Q: The target is a DUF7683 domain-containing protein from Pleionea mediterranea, with this sequence: MIDMEFKVRRYISEFSEETDELIAEYDLGSFELKEFQIEFGEPNSESPMFDCYPIKECNVEFLAKYLEKEPEWDFVHKAYFLEAHAI

The starting antibody Fv, with heavy chain (HC) and light chain (LC) each numbered sequentially, is: VH: QVQLVESGGGLVKPGGSLRLSCAASGFTFNEYKMTWIRQAPGQGLEWVSYIFPGIRAAYYADSVKGRFTISRDNAKNSLFLQMNSLRVEDTAVYYCARIKGFFELDVWGQGTTVTVSS VL: DIQMTQSPSSLSASVGDRVTITCRASQSISSFLNWYQQKPGKAPKLLIYAASSLQSGVPSRFSGSGSGTDFTLTISSLQPEDFATYYCQQGYDPYTFTFGQGTRLEIK

Predicted starting complex, target first:
């Protein structure tokens, strides 16, 4: 566990499955750690979820509650990840 | 025991190609971002590329973009680096490493040596 | 790219000494700085993450501090096995990450 408090940017990264390149990023408007831990199956309740989590089609309804701008979801041609980075 | 083992290094002429491999064991490979780091003789550490878990999405250092391709085979717990159009300045020891959190490289392999020389 | 500058480039010290190595980032990286130790002929080893958190299995004589642009690695009582080169590395930039140029520590 990290000893220091810091702010993080929480966002969804969107990649092309054809080119493997980043297409877009979608910032979360809000974040609730316990709800996200449950949704993404994080077993460690002390984890701040700083790792990268693949997003599946079943996560879309949950994520819509936290996004100001929602991707045009295309799980056939694109891949999506929940990410955290320092700010 | 968590372990990474690189292979595939060797001597190659400028303009040539080489493919590096990294075998992972002792952890759930497909849950982690993975990276290649290189170190030229007598020099410091330089990041090369990293790849996302589960798919082929990746980022590259400007110095290798367009020439190198990182990939993974999660069924074989293996990370790869395809190096094309090699240059003398690509001469280095290449390490694979596991990424945690905010780019914490907590597990490293022993390295494999690439020498690009006429 | 965020440039990481270490100081000094090399130093010599005696067993038992307190050693301090510094790392400066070209812009604020908050506390997202990692420290590595590399012994000759071996791969680097993570010592400190998030500026001050000690990696599992690392001796308690190692500590890290700092935030923003200025960071310090301290060895409280130098041991013979601490002869190595030390690198800092920023984990702040989501698309690239950079290492300092290294600090070579020689034991007298």

A: All structures and outcomes here come from computed predictions, not measurements.

Q: HC R56, in CDR-H2, packs against target D20 and forms a salt bridge with it. How would HC R56N change the binder's predicted engagement?

A: It strengthens it greatly, and this design becomes the reference. N56 only grazes D20, while HC A57 now packs against that residue. A shorter side chain may let the loop settle closer, outweighing the lost bridge.

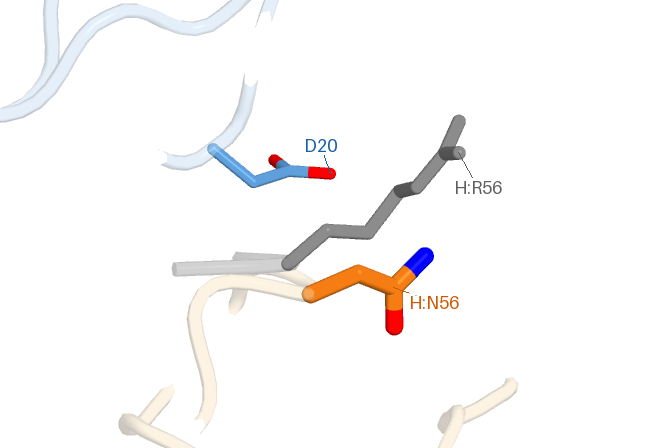
HC R56N beside target D20, with the old side chain gray, the new one orange and target residues blue. Each close-up shows one of several predicted models, with close polar atoms joined by dashes; the text follows the consensus of the predictions, so the two can differ.

Q: HC F52, in the same loop, packs against target F15, C52, F81 and E83. Claim: HC F52Y is a better predicted binder than the reference. Agree or disagree?

A: Agree, by a wide margin, and it is carried forward. Tyrosine keeps the packing and adds a hydrogen bond to E83, while HC K100 gains a salt bridge to target D51. A ring with a hydroxyl seems well suited to a hydrophobic patch bordered by an acid.

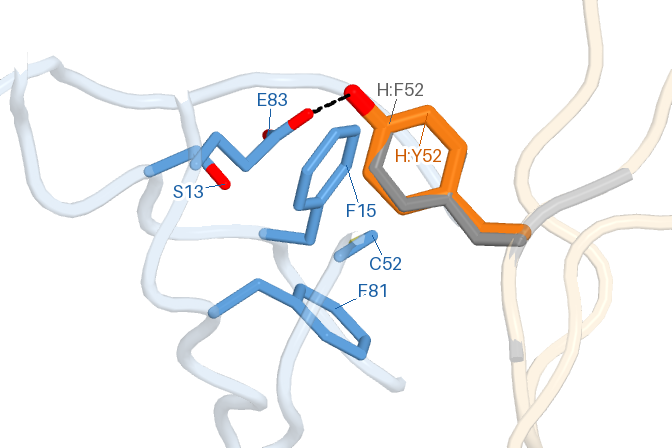
HC F52Y with target S13, F15, C52, F81 and E83.

Q: HC P53 rests on target C52 and F81, LC F32 on F6 and A86, and LC P94 on H85. Is the predicted effect of HC P53A + LC F32L + LC P94G enhancing, neutral or detrimental?

A: Strongly detrimental. The complex cannot be placed with confidence, so contacts offer no explanation. Removing both prolines could loosen the loops, but no substitution can be singled out.

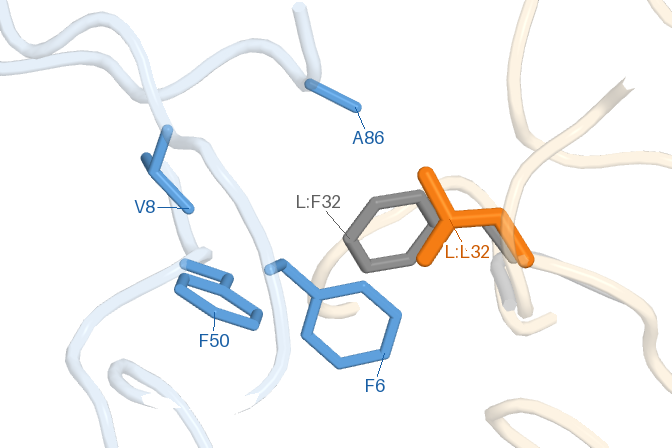
LC F32L with target F6, V8, F50 and A86.

Q: HC F102, in CDR-H3, packs against target V8, F50, A84, H85 and A86. LC S53 has no stable contact, and LC P94 touches H85. Which way does predicted affinity move with HC F102M + LC S53R + LC P94K?

A: Upward, giving a new reference. M102 keeps the packing except at A86. R53 reaches target I2 and forms a salt bridge with E5. K94 retains H85, hydrogen bonds to Y11 and pairs with E25, though it lies near the positive R9. The new charge pairs plausibly help, but the credit belongs to the set.

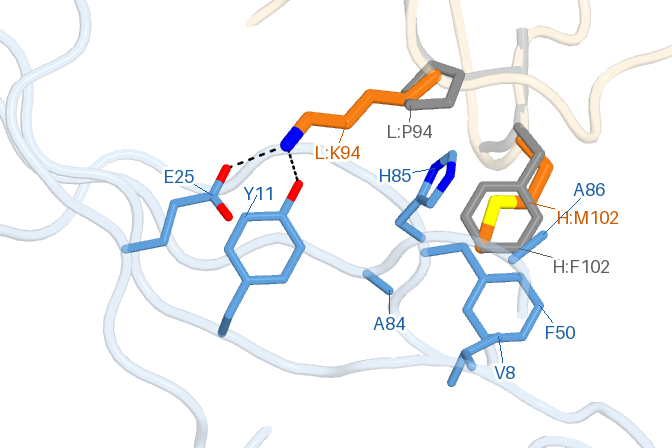
HC F102M + LC P94K with target V8, Y11, E25, F50, A84, H85 and A86.

Q: HC Y52 packs against target F15, C52, F81 and E83 and hydrogen bonds to E83. Would HC Y52S be expected to help or hurt the interaction?

A: Hurt, badly. Serine barely reaches F15, and HC I55 loses target F81. A hydroxyl apparently does little here without a ring to fill the space and carry it to E83.

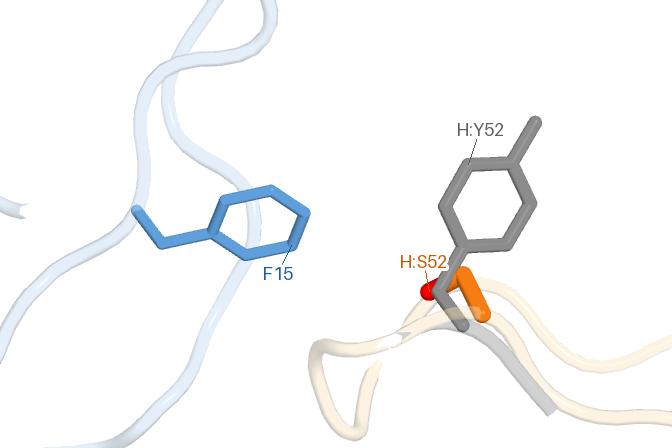
HC Y52S near target F15, with the old binder laid onto the new pose.

Q: HC P53 touches target C52 and F81, LC F32 touches F6, F50 and A86, and LC D93 has no steady partner. How would HC P53K + LC F32L + LC D93E change modelled engagement?

A: It weakens it sharply. K53 hydrogen bonds to the C52 backbone but leaves F81, L32 keeps only A86, and E93 brushes target H85. HC M102 also loses target V8 and A84. Thinner hydrophobic packing is a likely cause, though the substitutions cannot be separated.

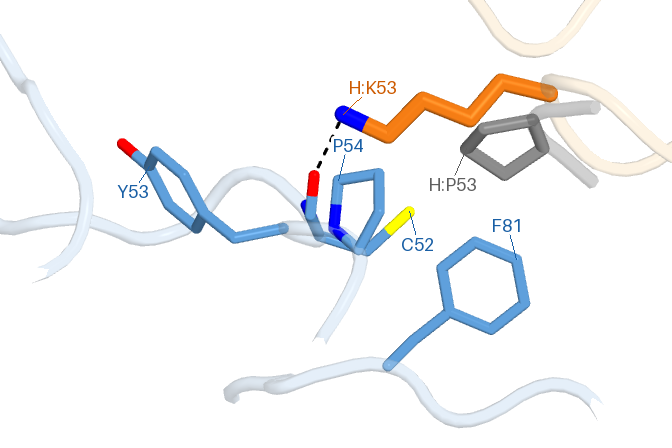
HC P53K with target C52, Y53, P54 and F81.

Q: HC K100 pairs with target D51, HC M102 packs on V8, F50, A84 and H85, and LC R53 meets I2 and E5. Claim: HC K100R + HC M102F + LC R53S beats the reference in predicted binding. Agree or disagree?

A: Disagree; it is predicted to bind worse. F102 regains A86, but R100 hardly touches D51 and S53 has no lasting contact. The lost salt bridges may outweigh the extra packing.

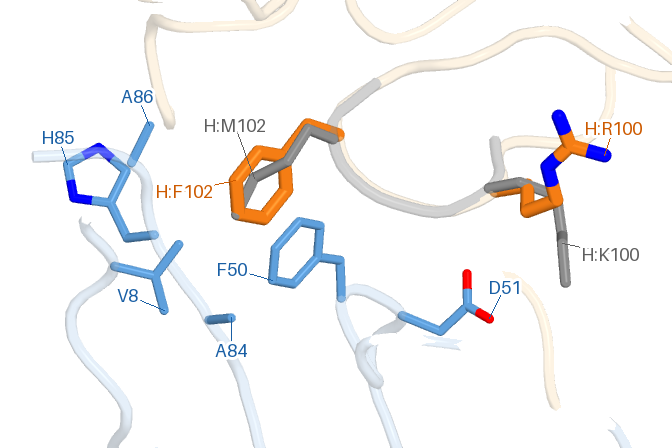
HC M102F + HC K100R with target V8, F50, D51, A84, H85 and A86.

Q: LC Y92, in CDR-L3, lies against target A86 and I87. How would you classify the effect of LC Y92G on predicted affinity?

A: Neutral, so the reference stays. Glycine only skims target H85 and A86. LC F32 picks up target V8, while LC K94 loses its hydrogen bond to Y11. The ring's packing on the target's C-terminus seems dispensable.

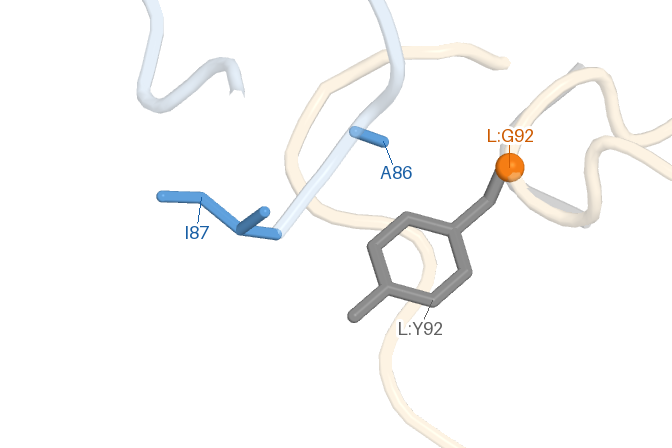
LC Y92G with target A86 and I87.

Q: HC I55 packs on target F15, A79 and F81, HC K100 pairs with D51, and LC F32 covers F6, F50 and A86. Where does predicted affinity go with HC I55K + HC K100R + LC F32W?

A: Steeply downward. K55 gains a salt bridge to target E17 but gives up F15 and A79. R100 again barely meets D51, while W32 keeps the old partners. A charge may be a poor trade for hydrophobic packing at HC 55, although this design does not isolate it.

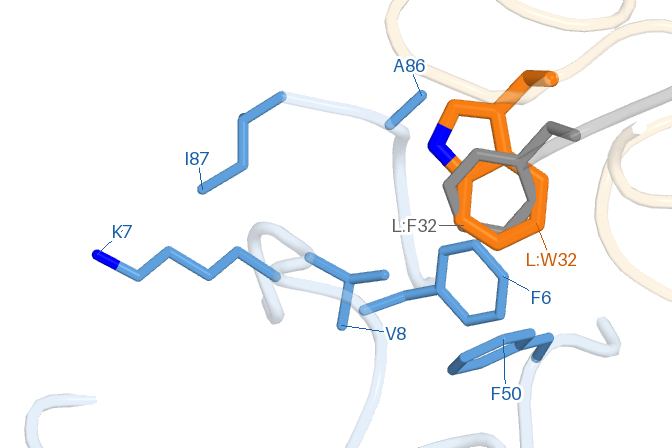
LC F32W with target F6, K7, V8, F50, A86 and I87.

Q: Would HC I55F alone, replacing the isoleucine on target F15, A79 and F81, help or hurt predicted binding?

A: Hurt. The ring keeps those partners and adds target E17 and D20, but HC A57 loses D20 and the HC K100 salt bridge disappears. The extra bulk, pressed against acidic residues, may disturb the fit nearby.

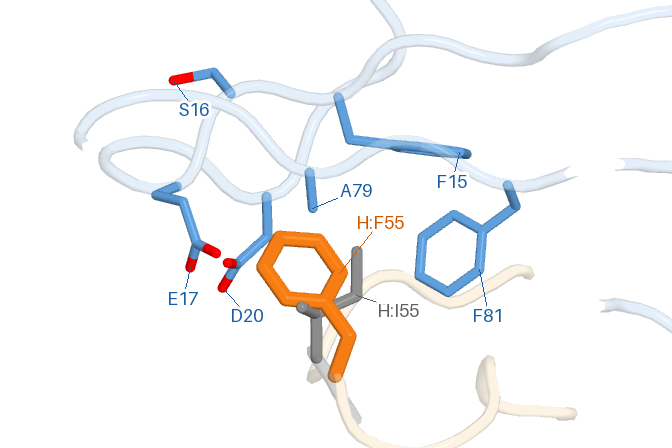
HC I55F with target F15, S16, E17, D20, A79 and F81.

Q: Back at LC Y92, against target A86 and I87, how would LC Y92S change computed engagement?

A: It leaves it about the same, and Y92 is kept. Serine trades the ring's packing for a backbone hydrogen bond with target H85. As with glycine, LC F32 gains target V8, which may partly compensate.

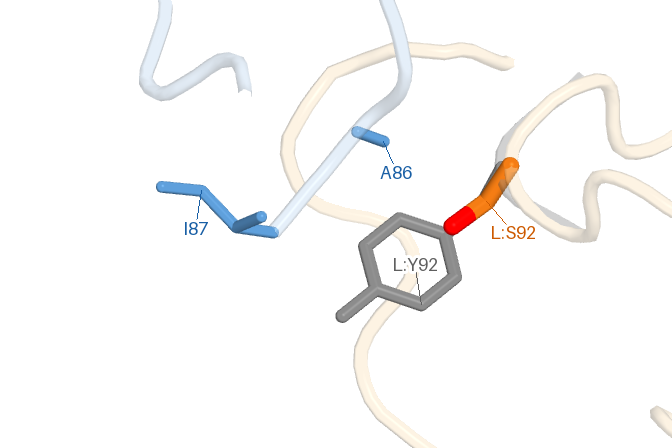
LC Y92S with target A86 and I87.

Q: HC P53 sits on target C52 and F81. Claim: HC P53F is a better predicted binder than the reference. Agree or disagree?

A: Disagree; it is expected to bind worse. Phenylalanine keeps both and adds target P54, but HC Y52 loses F81 and HC A57 loses D20. Compact, rigid proline probably holds CDR-H2 in a shape that suits its neighbors.

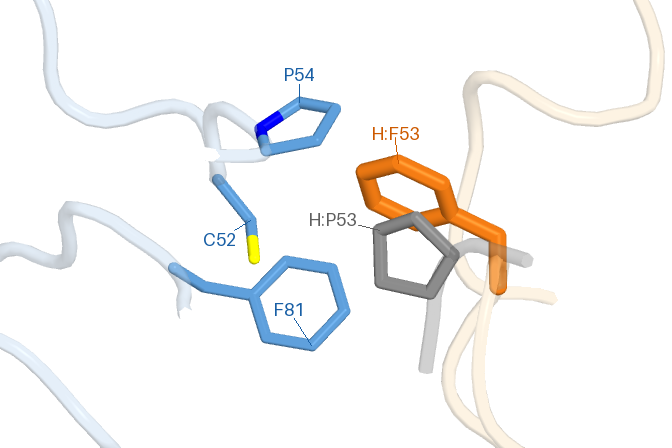
HC P53F with target C52, P54 and F81.

Q: HC K100 packs against target D51 and forms a salt bridge with it. Is HC K100E enhancing, neutral or detrimental for predicted affinity?

A: Detrimental. Glutamate puts a negative charge beside D51, likely turning attraction into repulsion.

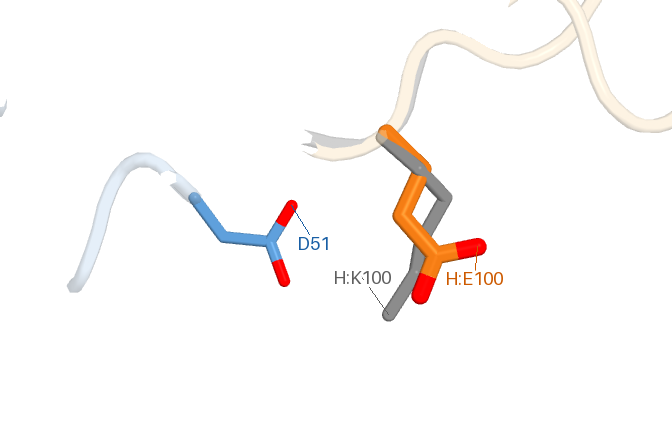
HC K100E beside target D51.

Q: HC Y52 touches target F15, C52, F81 and E83, HC I55 touches F15, A79 and F81, and LC F32 touches F6, F50 and A86. Which way does modelled affinity move with HC Y52H + HC I55F + LC F32L?

A: Far downward. H52 still hydrogen bonds to E83 but loses C52, F55 packs only on target D20, and L32 loses F50. HC I55F is unfavorable alone, and the other packing losses may add to that.

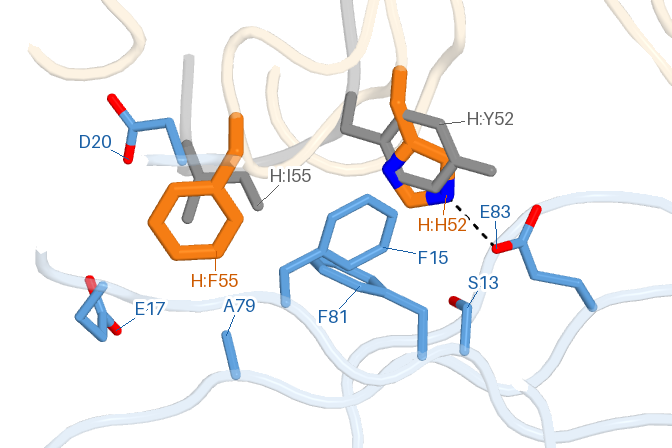
HC Y52H + HC I55F with target S13, F15, E17, D20, A79, F81 and E83.

Q: HC Y52 covers the patch around target F15 and F81, LC S31 grazes F6, and LC K94 meets Y11, E25 and H85, close to R9. Would HC Y52R + LC S31K + LC K94E help or hurt the predicted interaction?

A: Hurt, severely. R52 forms salt bridges with target E25 and E83 but abandons the hydrophobic patch, and HC I55 loses A79 and F81. K31 packs on F6, while E94 hydrogen bonds to H85 but loses Y11 and E25. The new charge pairs seem unable to make up for these combined losses.

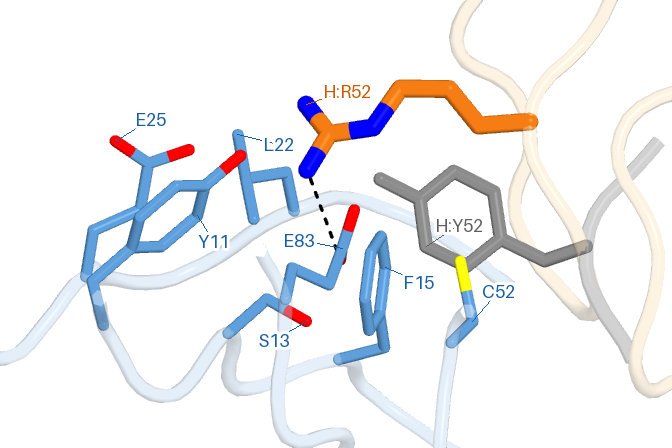
HC Y52R with target Y11, S13, F15, L22, E25, C52 and E83.

Q: How would LC Y92N, replacing the ring on target A86 and I87, change predicted engagement?

A: It is essentially unchanged, so the reference stands. N92 makes a backbone hydrogen bond with target H85, and LC K94 loses its bond to Y11. As glycine and serine also suggest, this side chain seems to matter little.

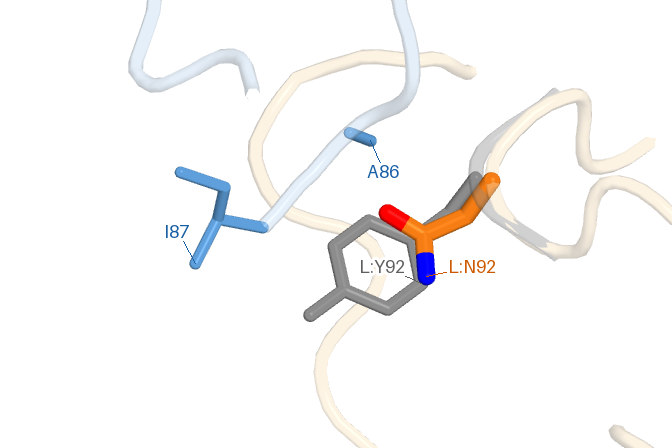
LC Y92N with target A86 and I87.

Q: HC K33, in CDR-H1, packs on target C52 and forms a salt bridge with E83. Claim: HC K33L improves on the reference's predicted binding. Agree or disagree?

A: Disagree; it is about equal and is not kept. Leucine retains C52 without the E83 bridge, and HC K100 also loses its bridge to target D51. Neither seems indispensable, though the contacts do not explain why losing them costs so little.

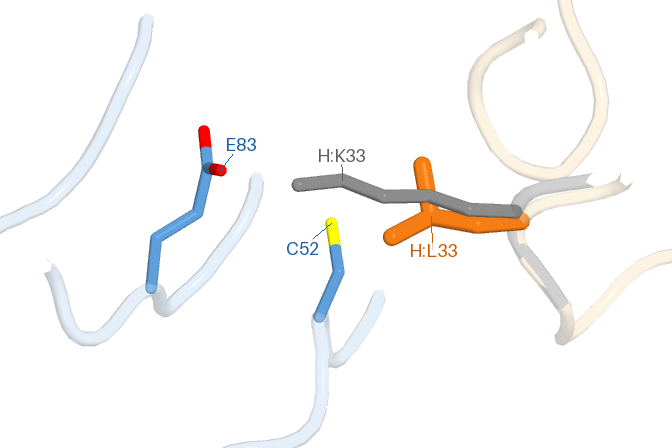
HC K33L with target C52 and E83.

Q: Which design is best overall?

A: The one carrying HC R56N + HC F52Y + HC F102M + LC S53R + LC P94K, which has a confidently modelled interface and is predicted to bind far better than the start. Its sequence is: VH: QVQLVESGGGLVKPGGSLRLSCAASGFTFNEYKMTWIRQAPGQGLEWVSYIYPGINAAYYADSVKGRFTISRDNAKNSLFLQMNSLRVEDTAVYYCARIKGMFELDVWGQGTTVTVSS VL: DIQMTQSPSSLSASVGDRVTITCRASQSISSFLNWYQQKPGKAPKLLIYAASRLQSGVPSRFSGSGSGTDFTLTISSLQPEDFATYYCQQGYDKYTFTFGQGTRLEIK

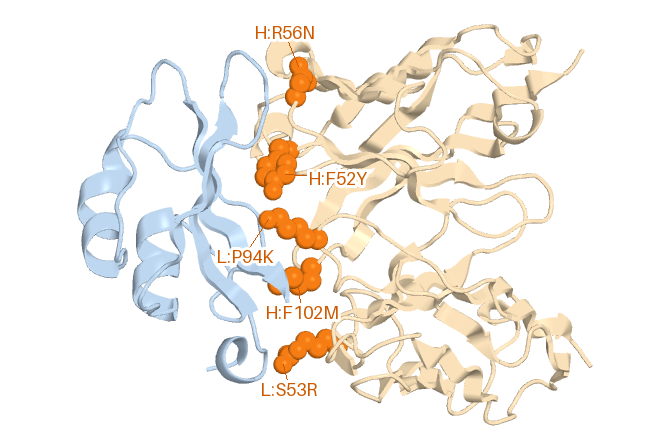
The whole final complex, target pale blue and binder pale orange, with side chains that differ from the start as orange spheres.

Q: What does this target want from a binder?

A: The predictions favor a close CDR-H2 fit on target F15, C52, A79 and F81. That means tyrosine at HC 52, packing and hydrogen bonding to E83, with proline at HC 53 and isoleucine at HC 55. Asparagine is preferred to arginine at HC 56, and in the final model it makes a backbone hydrogen bond with target D20.

Elsewhere they favor lysine at HC 100 facing target D51 and, as a set, methionine at HC 102 on V8 and F50, arginine at LC 53 by E5 and lysine at LC 94 by E25. Phenylalanine at LC 32, on target F6, F50 and A86, is worth keeping, though it changes only alongside other substitutions. LC 92 tolerates small or polar residues, and HC 33 accepts leucine.

The predictions argue against losing the ring at HC 52, adding bulky rings at HC 53 or HC 55, placing an acid beside target D51, and trading hydrophobic packing for salt bridges.